Interviewer: The target is a DUF1652 domain-containing protein from Pseudomonas: MLPPGLSALELRSIVEQAFLPQKCVCTLTSDQSLCVKLLNLQTDEVELFKADIPLDRVTSARERARLVLELRGQQPTAARETQARAG

The starting nanobody, numbered sequentially along its chain, is: QVQLQESGGGLVQPGGSLRLSCAASGFTISSYAMSWVRQAPGEGREWVSSIVGSRGHAWYADSVKGRFTIARDNVKNTLYLLMDSLKSDDTAVYYCAKGTNDAYIGGPAYWGQGTQVTVSS

All structures and binding effects here are computed predictions, not measurements.

In the binder's CDR3, Asp102 forms a salt bridge with target Lys50 and hydrogen-bonds to Gln74. What does D102G do?

Designer: It is predicted to weaken binding, so the starting sequence remains the working design. No reliable binding mode emerges, probably because glycine has no side chain to make either interaction.

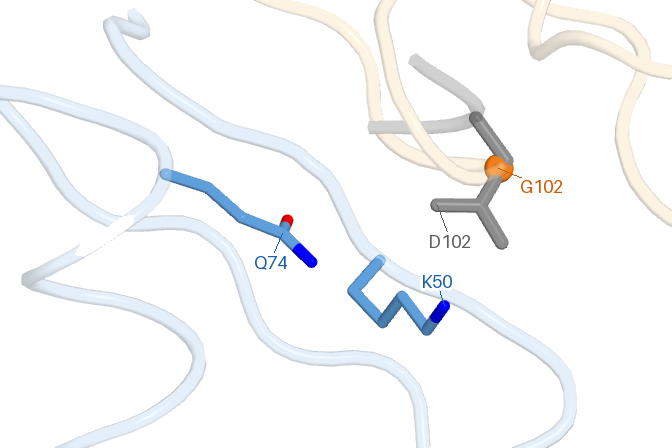
D102G beside target Lys50 and Gln74, with the old side chain gray, the new one orange and target residues blue. Dashes in these pictures mark polar contacts in a single prediction; the description keeps to bonds found in a majority of the models.

Interviewer: Binder Ser31, in CDR1, makes no consistent contact with the target. What about S31D?

Designer: Predicted binding is improved, and the swap joins the working design. The aspartate finds no steady partner either, so the contacts don't explain the gain.

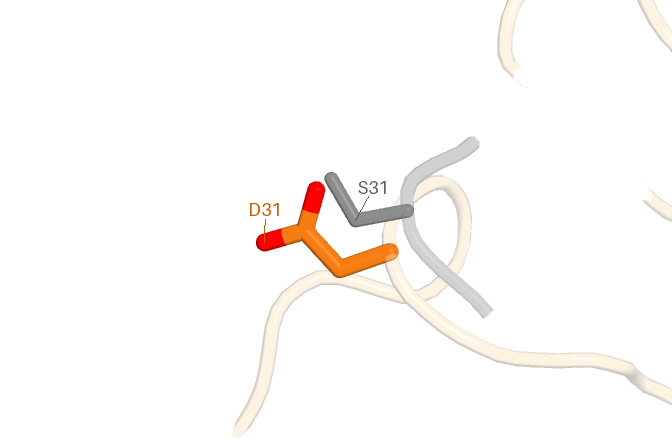
S31D, with no target residue close enough to draw.

Interviewer: In CDR3, Gly106 makes a backbone-to-backbone hydrogen bond with target Glu47. How does G106P fare?

Designer: Predicted binding is sharply reduced, with no dependable placement on the target. Proline lacks an amide hydrogen and restricts the backbone, either of which could spoil that pairing.

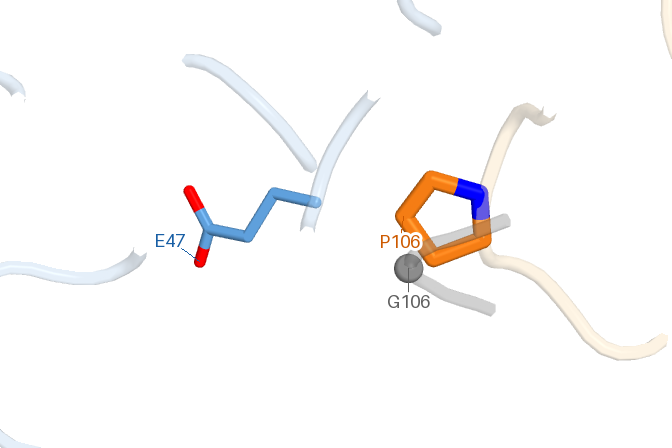
G106P beside target Glu47.

Interviewer: CDR3's Tyr104 rests against target Glu47, Leu48, Gln75 and Pro76. What happens with Y104H?

Designer: The swap is predicted to weaken binding greatly, and the complex becomes uncertain. Histidine's smaller, more polar ring may be unable to cover the same surface.

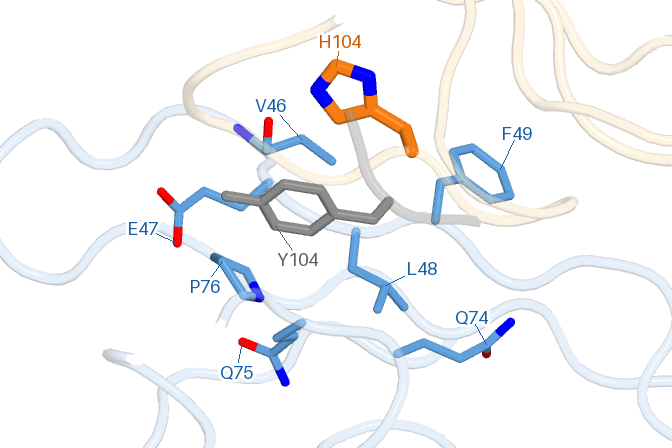
Y104H laid onto the earlier pose, among target residues including Glu47, Leu48, Gln75 and Pro76.

Interviewer: Back at binder Gly106 and its backbone bond to target Glu47, what about G106W?

Designer: Predicted binding is much reduced. The variant has no convincing pose; perhaps a broad, rigid indole cannot fit where the two backbones meet.

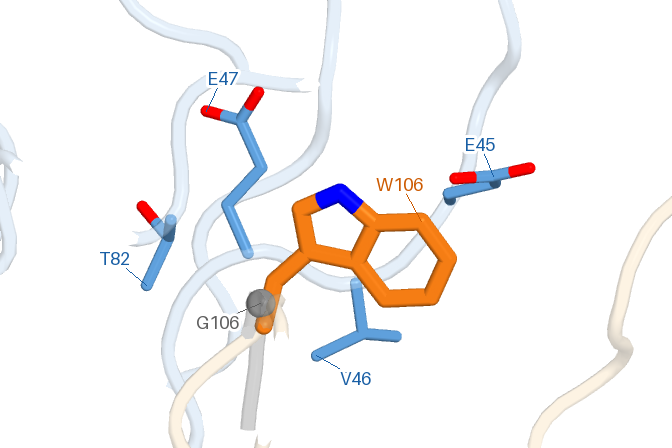
G106W with target Glu45, Val46, Glu47 and Thr82.

Interviewer: Ile105 in CDR3 lies against target Val46 and Glu47, pairing with the latter's backbone. What does I105D do?

Designer: It is predicted to weaken binding. The binder shifts and the aspartate holds no lasting contact. Binder Ala103 lets go of target Leu48 and Phe49, and binder Tyr104 leaves target Gln75. A carboxylate probably suits neither hydrophobic Val46 nor acidic Glu47.

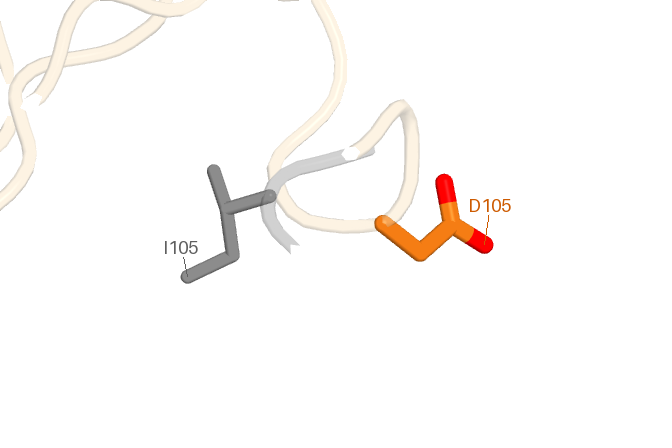
I105D, with the old binder laid onto the new pose and no target residue near enough to draw.

Interviewer: Asn101, also in CDR3, touches target Gln74 and hydrogen-bonds to its backbone. And N101S?

Designer: That is predicted to strengthen binding, so the working design becomes S31D/N101S. Serine also bonds to Gln74, but the pose changes. The backbone bond with target Phe49 passes from binder Ala103 to Tyr104, which also meets target Val46. Binder Ile105 replaces Ala103 against target Leu48, while binder Asp102 loses its bond to Gln74. The shorter side chain may let the loop seat better.

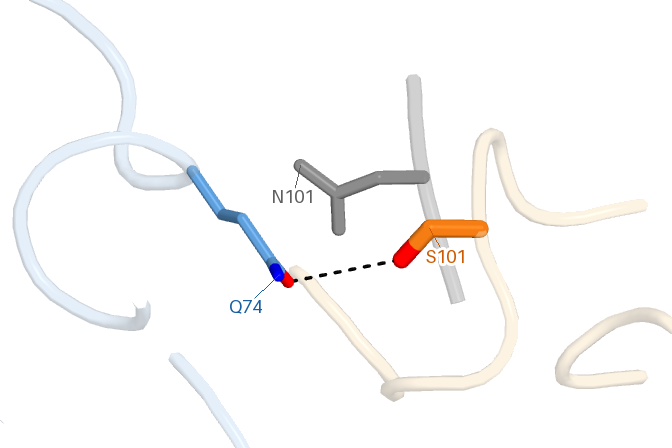
N101S beside target Gln74.

Interviewer: Binder Ile105 now nestles against target Leu48, Gln74 and Pro76. How does I105Q compare?

Designer: Predicted binding is greatly reduced. In a shifted pose, glutamine only grazes target Glu47 and Gln74. Binder His57 leaves target Ala51, and binder Gly106 loses its backbone bond. Together with I105D, this suggests the position needs a hydrophobic side chain.

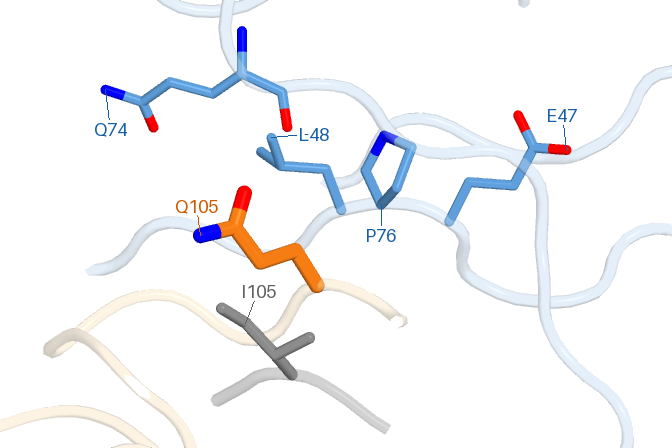
I105Q with target Glu47, Leu48, Gln74 and Pro76.

Interviewer: Binder Tyr104 now contacts target Val46, Leu48 and Phe49, with that backbone bond to Phe49. What about Y104N?

Designer: It is predicted to weaken binding severely, leaving no trustworthy pose. As with histidine, the likely problem is a smaller, polar residue facing a largely hydrophobic patch.

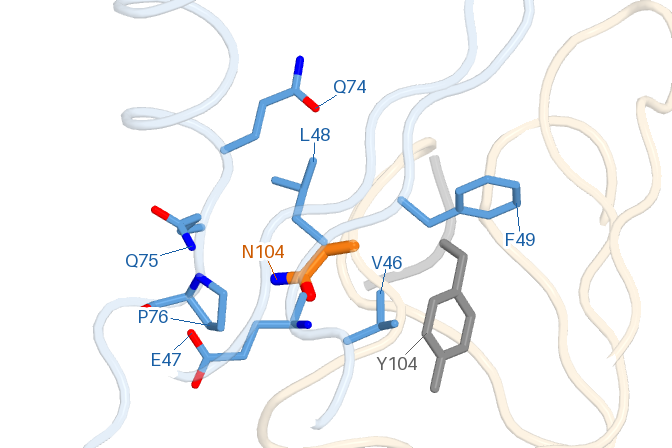
Y104N among target residues including Val46, Leu48 and Phe49.

Interviewer: In CDR2, Gly53 just brushes target Asp52. What follows from G53H?

Designer: Predicted binding is reduced by a wide margin. Histidine finds no stable contact, and binder His57 comes off target Ala51. The binder's framework gains contacts, Arg45 with target Glu45 and Trp47 with target Val46 and Phe49. Added bulk may tip the binder into a less favorable position.

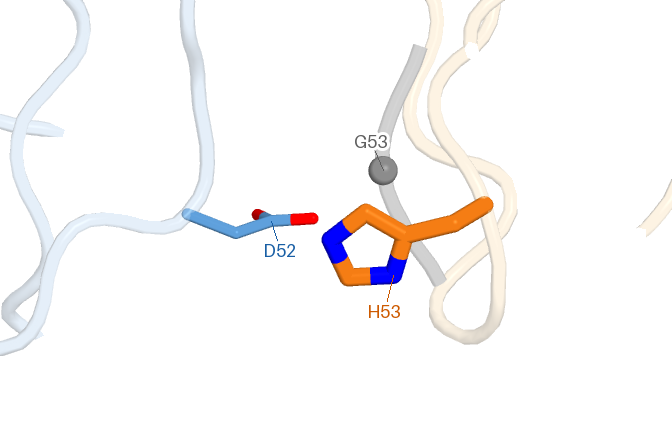
G53H beside target Asp52.

Interviewer: CDR2's Arg55 leans on the target's Asp31 and forms a salt bridge with it. What does R55G do?

Designer: The swap is predicted to weaken binding greatly, and the binder cannot be placed reliably. That charge pair probably helps anchor CDR2.

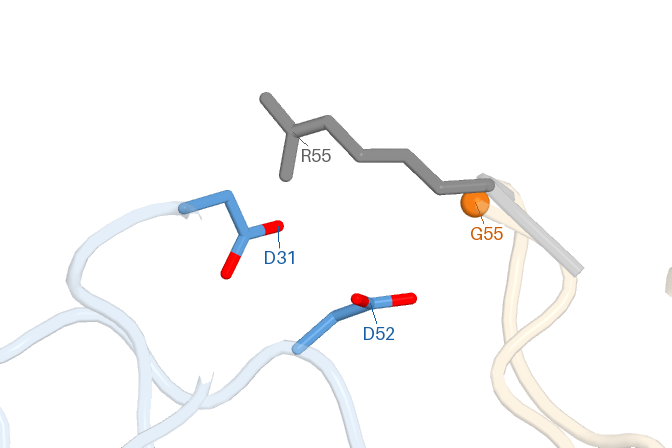
R55G with target Asp31 and Asp52.

Interviewer: Binder Gly106 still pairs with the backbone of target Glu47. How about G106K?

Designer: Predicted binding is improved, making the working design S31D/N101S/G106K. As the pose adjusts, lysine keeps the backbone bond, lies along Glu47 and adds a salt bridge to target Glu45. Unlike proline or tryptophan, it offers a flexible chain with a positive tip, which plausibly suits this acidic stretch.

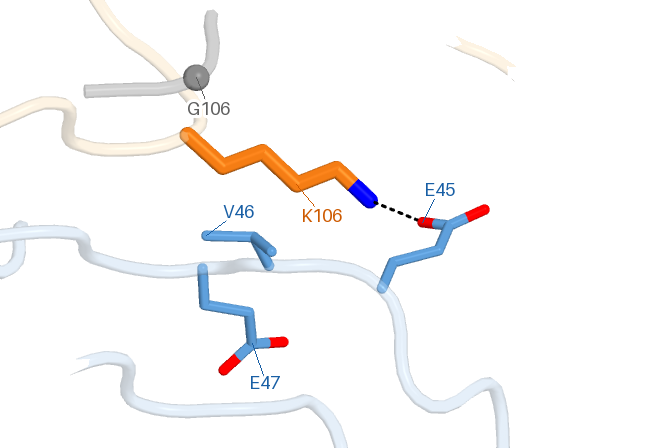
G106K with target Glu45, Val46 and Glu47.

Interviewer: Ser54 in CDR2 hydrogen-bonds to target Asp52 through both backbone and side chain. What happens with S54H?

Designer: Predicted binding is about unchanged, so serine stays. The pose moves, but histidine retains the backbone bond and rests against Asp52, perhaps offsetting the lost hydroxyl bond.

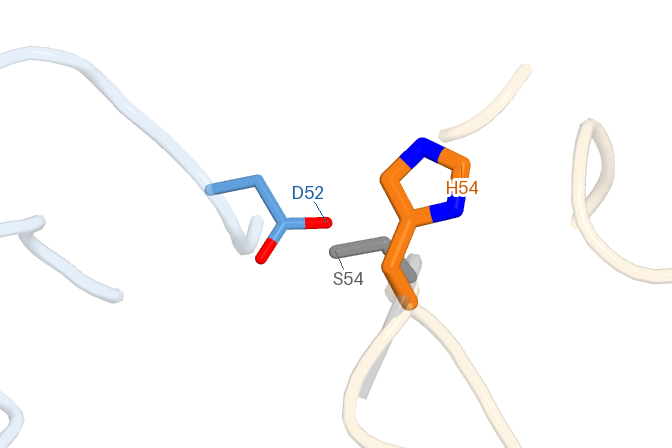
S54H beside target Asp52.

Interviewer: Binder Lys106 engages target Glu45 and Glu47. What does K106S do?

Designer: It is predicted to weaken binding substantially. Serine keeps the Glu47 contacts, but the salt bridge disappears and the pose shifts, taking binder Trp59 off target Val46. This suggests lysine's charge and reach account for its advantage.

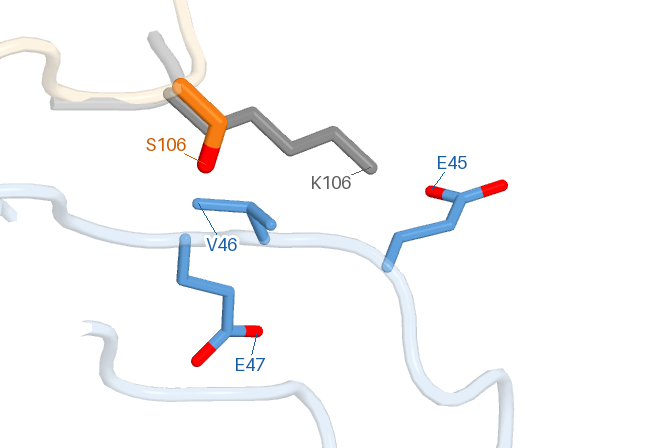
K106S with target Glu45, Val46 and Glu47.

Interviewer: CDR3's Ala109 has no regular partner on the target. And A109S?

Designer: Predicted binding is essentially unchanged, and alanine is retained. Serine also makes no steady contact, so its hydroxyl seems to add little.

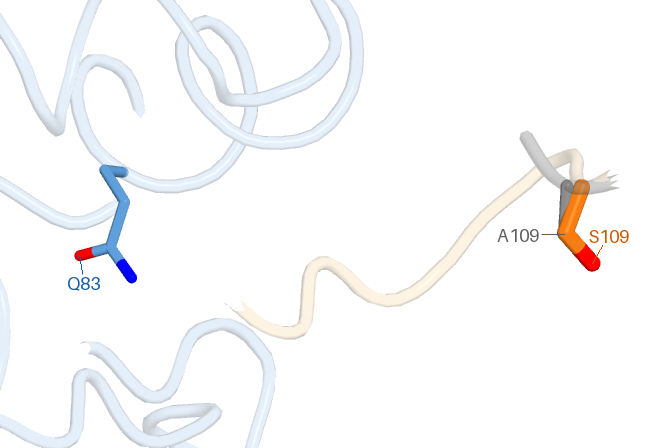
A109S near target Gln83.

Interviewer: Returning to binder Ser54 and its hydrogen bonds to target Asp52, what about S54K?

Designer: This leaves predicted binding about unchanged, and serine stays again. In an altered pose, lysine touches Asp52 and keeps the backbone bond but forms no salt bridge. That backbone bond, shared by serine, histidine and lysine, may be what matters.

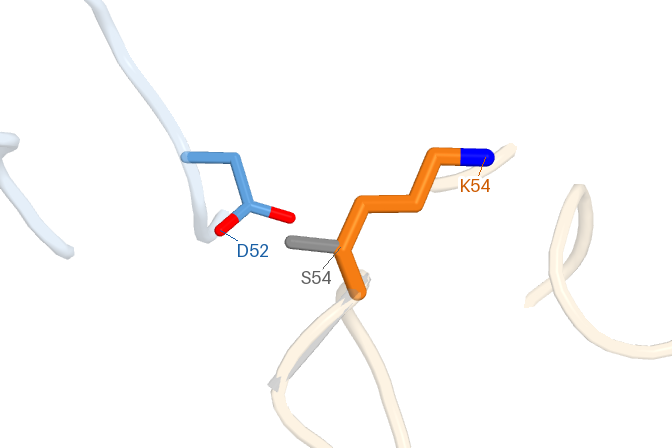
S54K beside target Asp52.

Interviewer: Pro108 in CDR3 sits against target Pro76 and Arg80. How does P108R fare?

Designer: Predicted binding is strongly reduced. The binder moves, arginine makes no persistent contact, and binder Tyr104 loses target Glu47. A positive charge near target Arg80 is probably unfavorable, on top of losing proline's rigid ring.

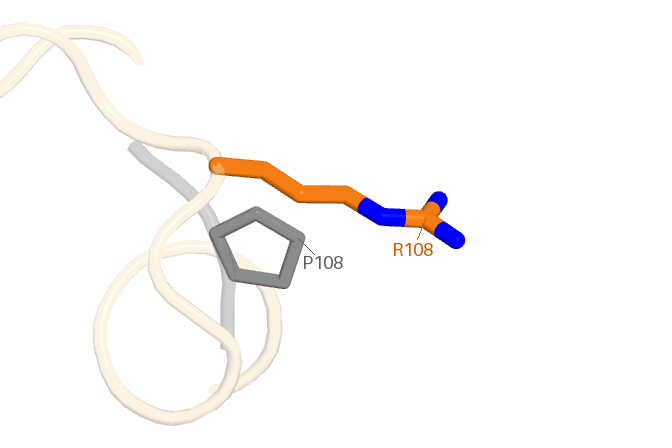
P108R, with the old binder laid onto the new pose and no target residue within drawing distance.

Interviewer: And P108M, at that same contact with target Pro76 and Arg80?

Designer: It is predicted to weaken binding, though less severely. The pose shifts, methionine retains only Pro76, and binder Tyr104 again leaves target Glu47. Hydrophobicity apparently cannot replace proline's shaping of the loop.

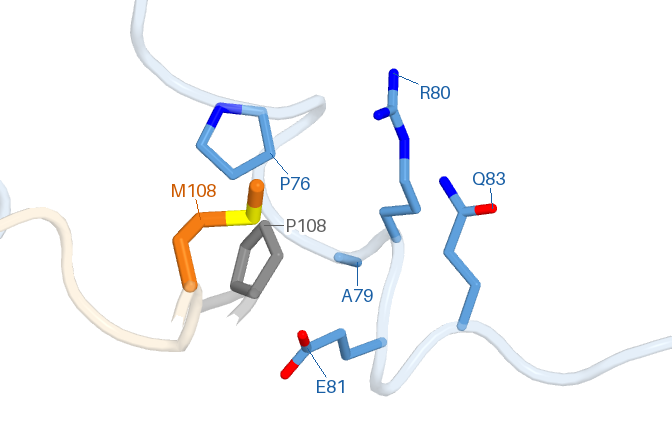
P108M among target residues including Pro76, Ala79 and Arg80.

Interviewer: Gly107, next door in CDR3, makes only glancing contact with target Arg80. What does G107R do?

Designer: Predicted binding is reduced. The pose changes and the new arginine lies close to Arg80, where the like charges probably repel.

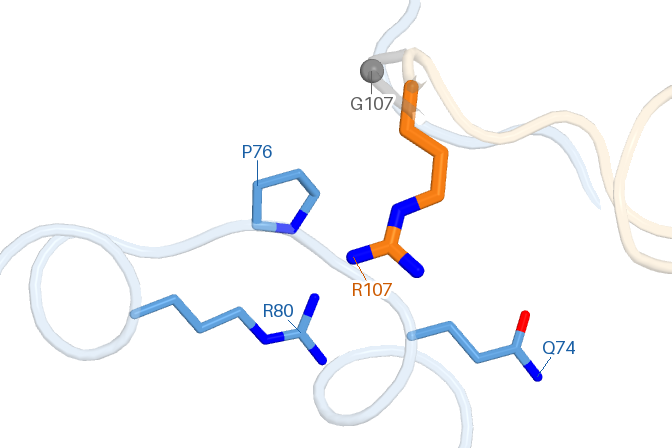
G107R with target Gln74, Pro76 and Arg80.

Interviewer: Which variant comes out best overall?

Designer: The working design with S31D/N101S/G106K, whose predicted binding is greatly improved over the start and whose interface is modelled with confidence: QVQLQESGGGLVQPGGSLRLSCAASGFTISDYAMSWVRQAPGEGREWVSSIVGSRGHAWYADSVKGRFTIARDNVKNTLYLLMDSLKSDDTAVYYCAKGTSDAYIKGPAYWGQGTQVTVSS

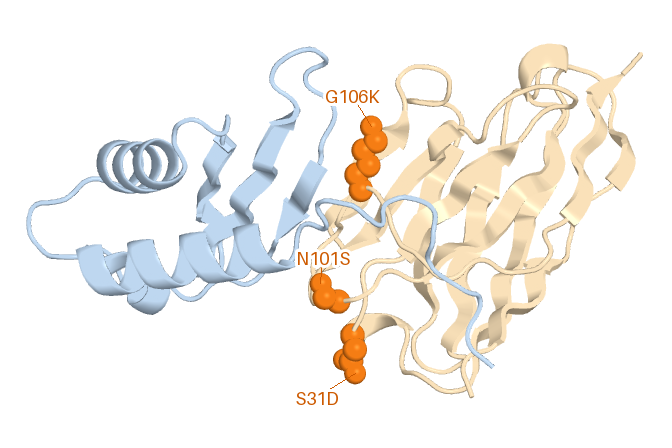
The final complex, with the target pale blue, the binder pale orange and the S31D/N101S/G106K side chains as orange spheres.

Interviewer: What does this target want from a binder?

Designer: The predictions favor a CDR3 whose backbone pairs with the target strand at Glu47 and Phe49. Along that loop, they prefer a small polar Ser101, an acidic Asp102 facing target Lys50, a large aromatic Tyr104, a hydrophobic Ile105, a positive Lys106 reaching target Glu45, and a rigid Pro108.

In CDR2, they favor Arg55 opposite target Asp31 and a backbone bond from position 54 to target Asp52. Binder Val52, His57 and Trp59 cover target Phe49, though no variant tests them. The binder's own Asp31 is favored for unclear reasons, while its positions 54 and 109 tolerate the swaps tried.

On the binder, the predictions argue against bulk at 53, smaller polar residues at 104, polar ones at 105, proline or tryptophan at 106, and arginine at 107 or 108, near target Arg80. Every swap that removes one of the salt bridges is also predicted to weaken binding.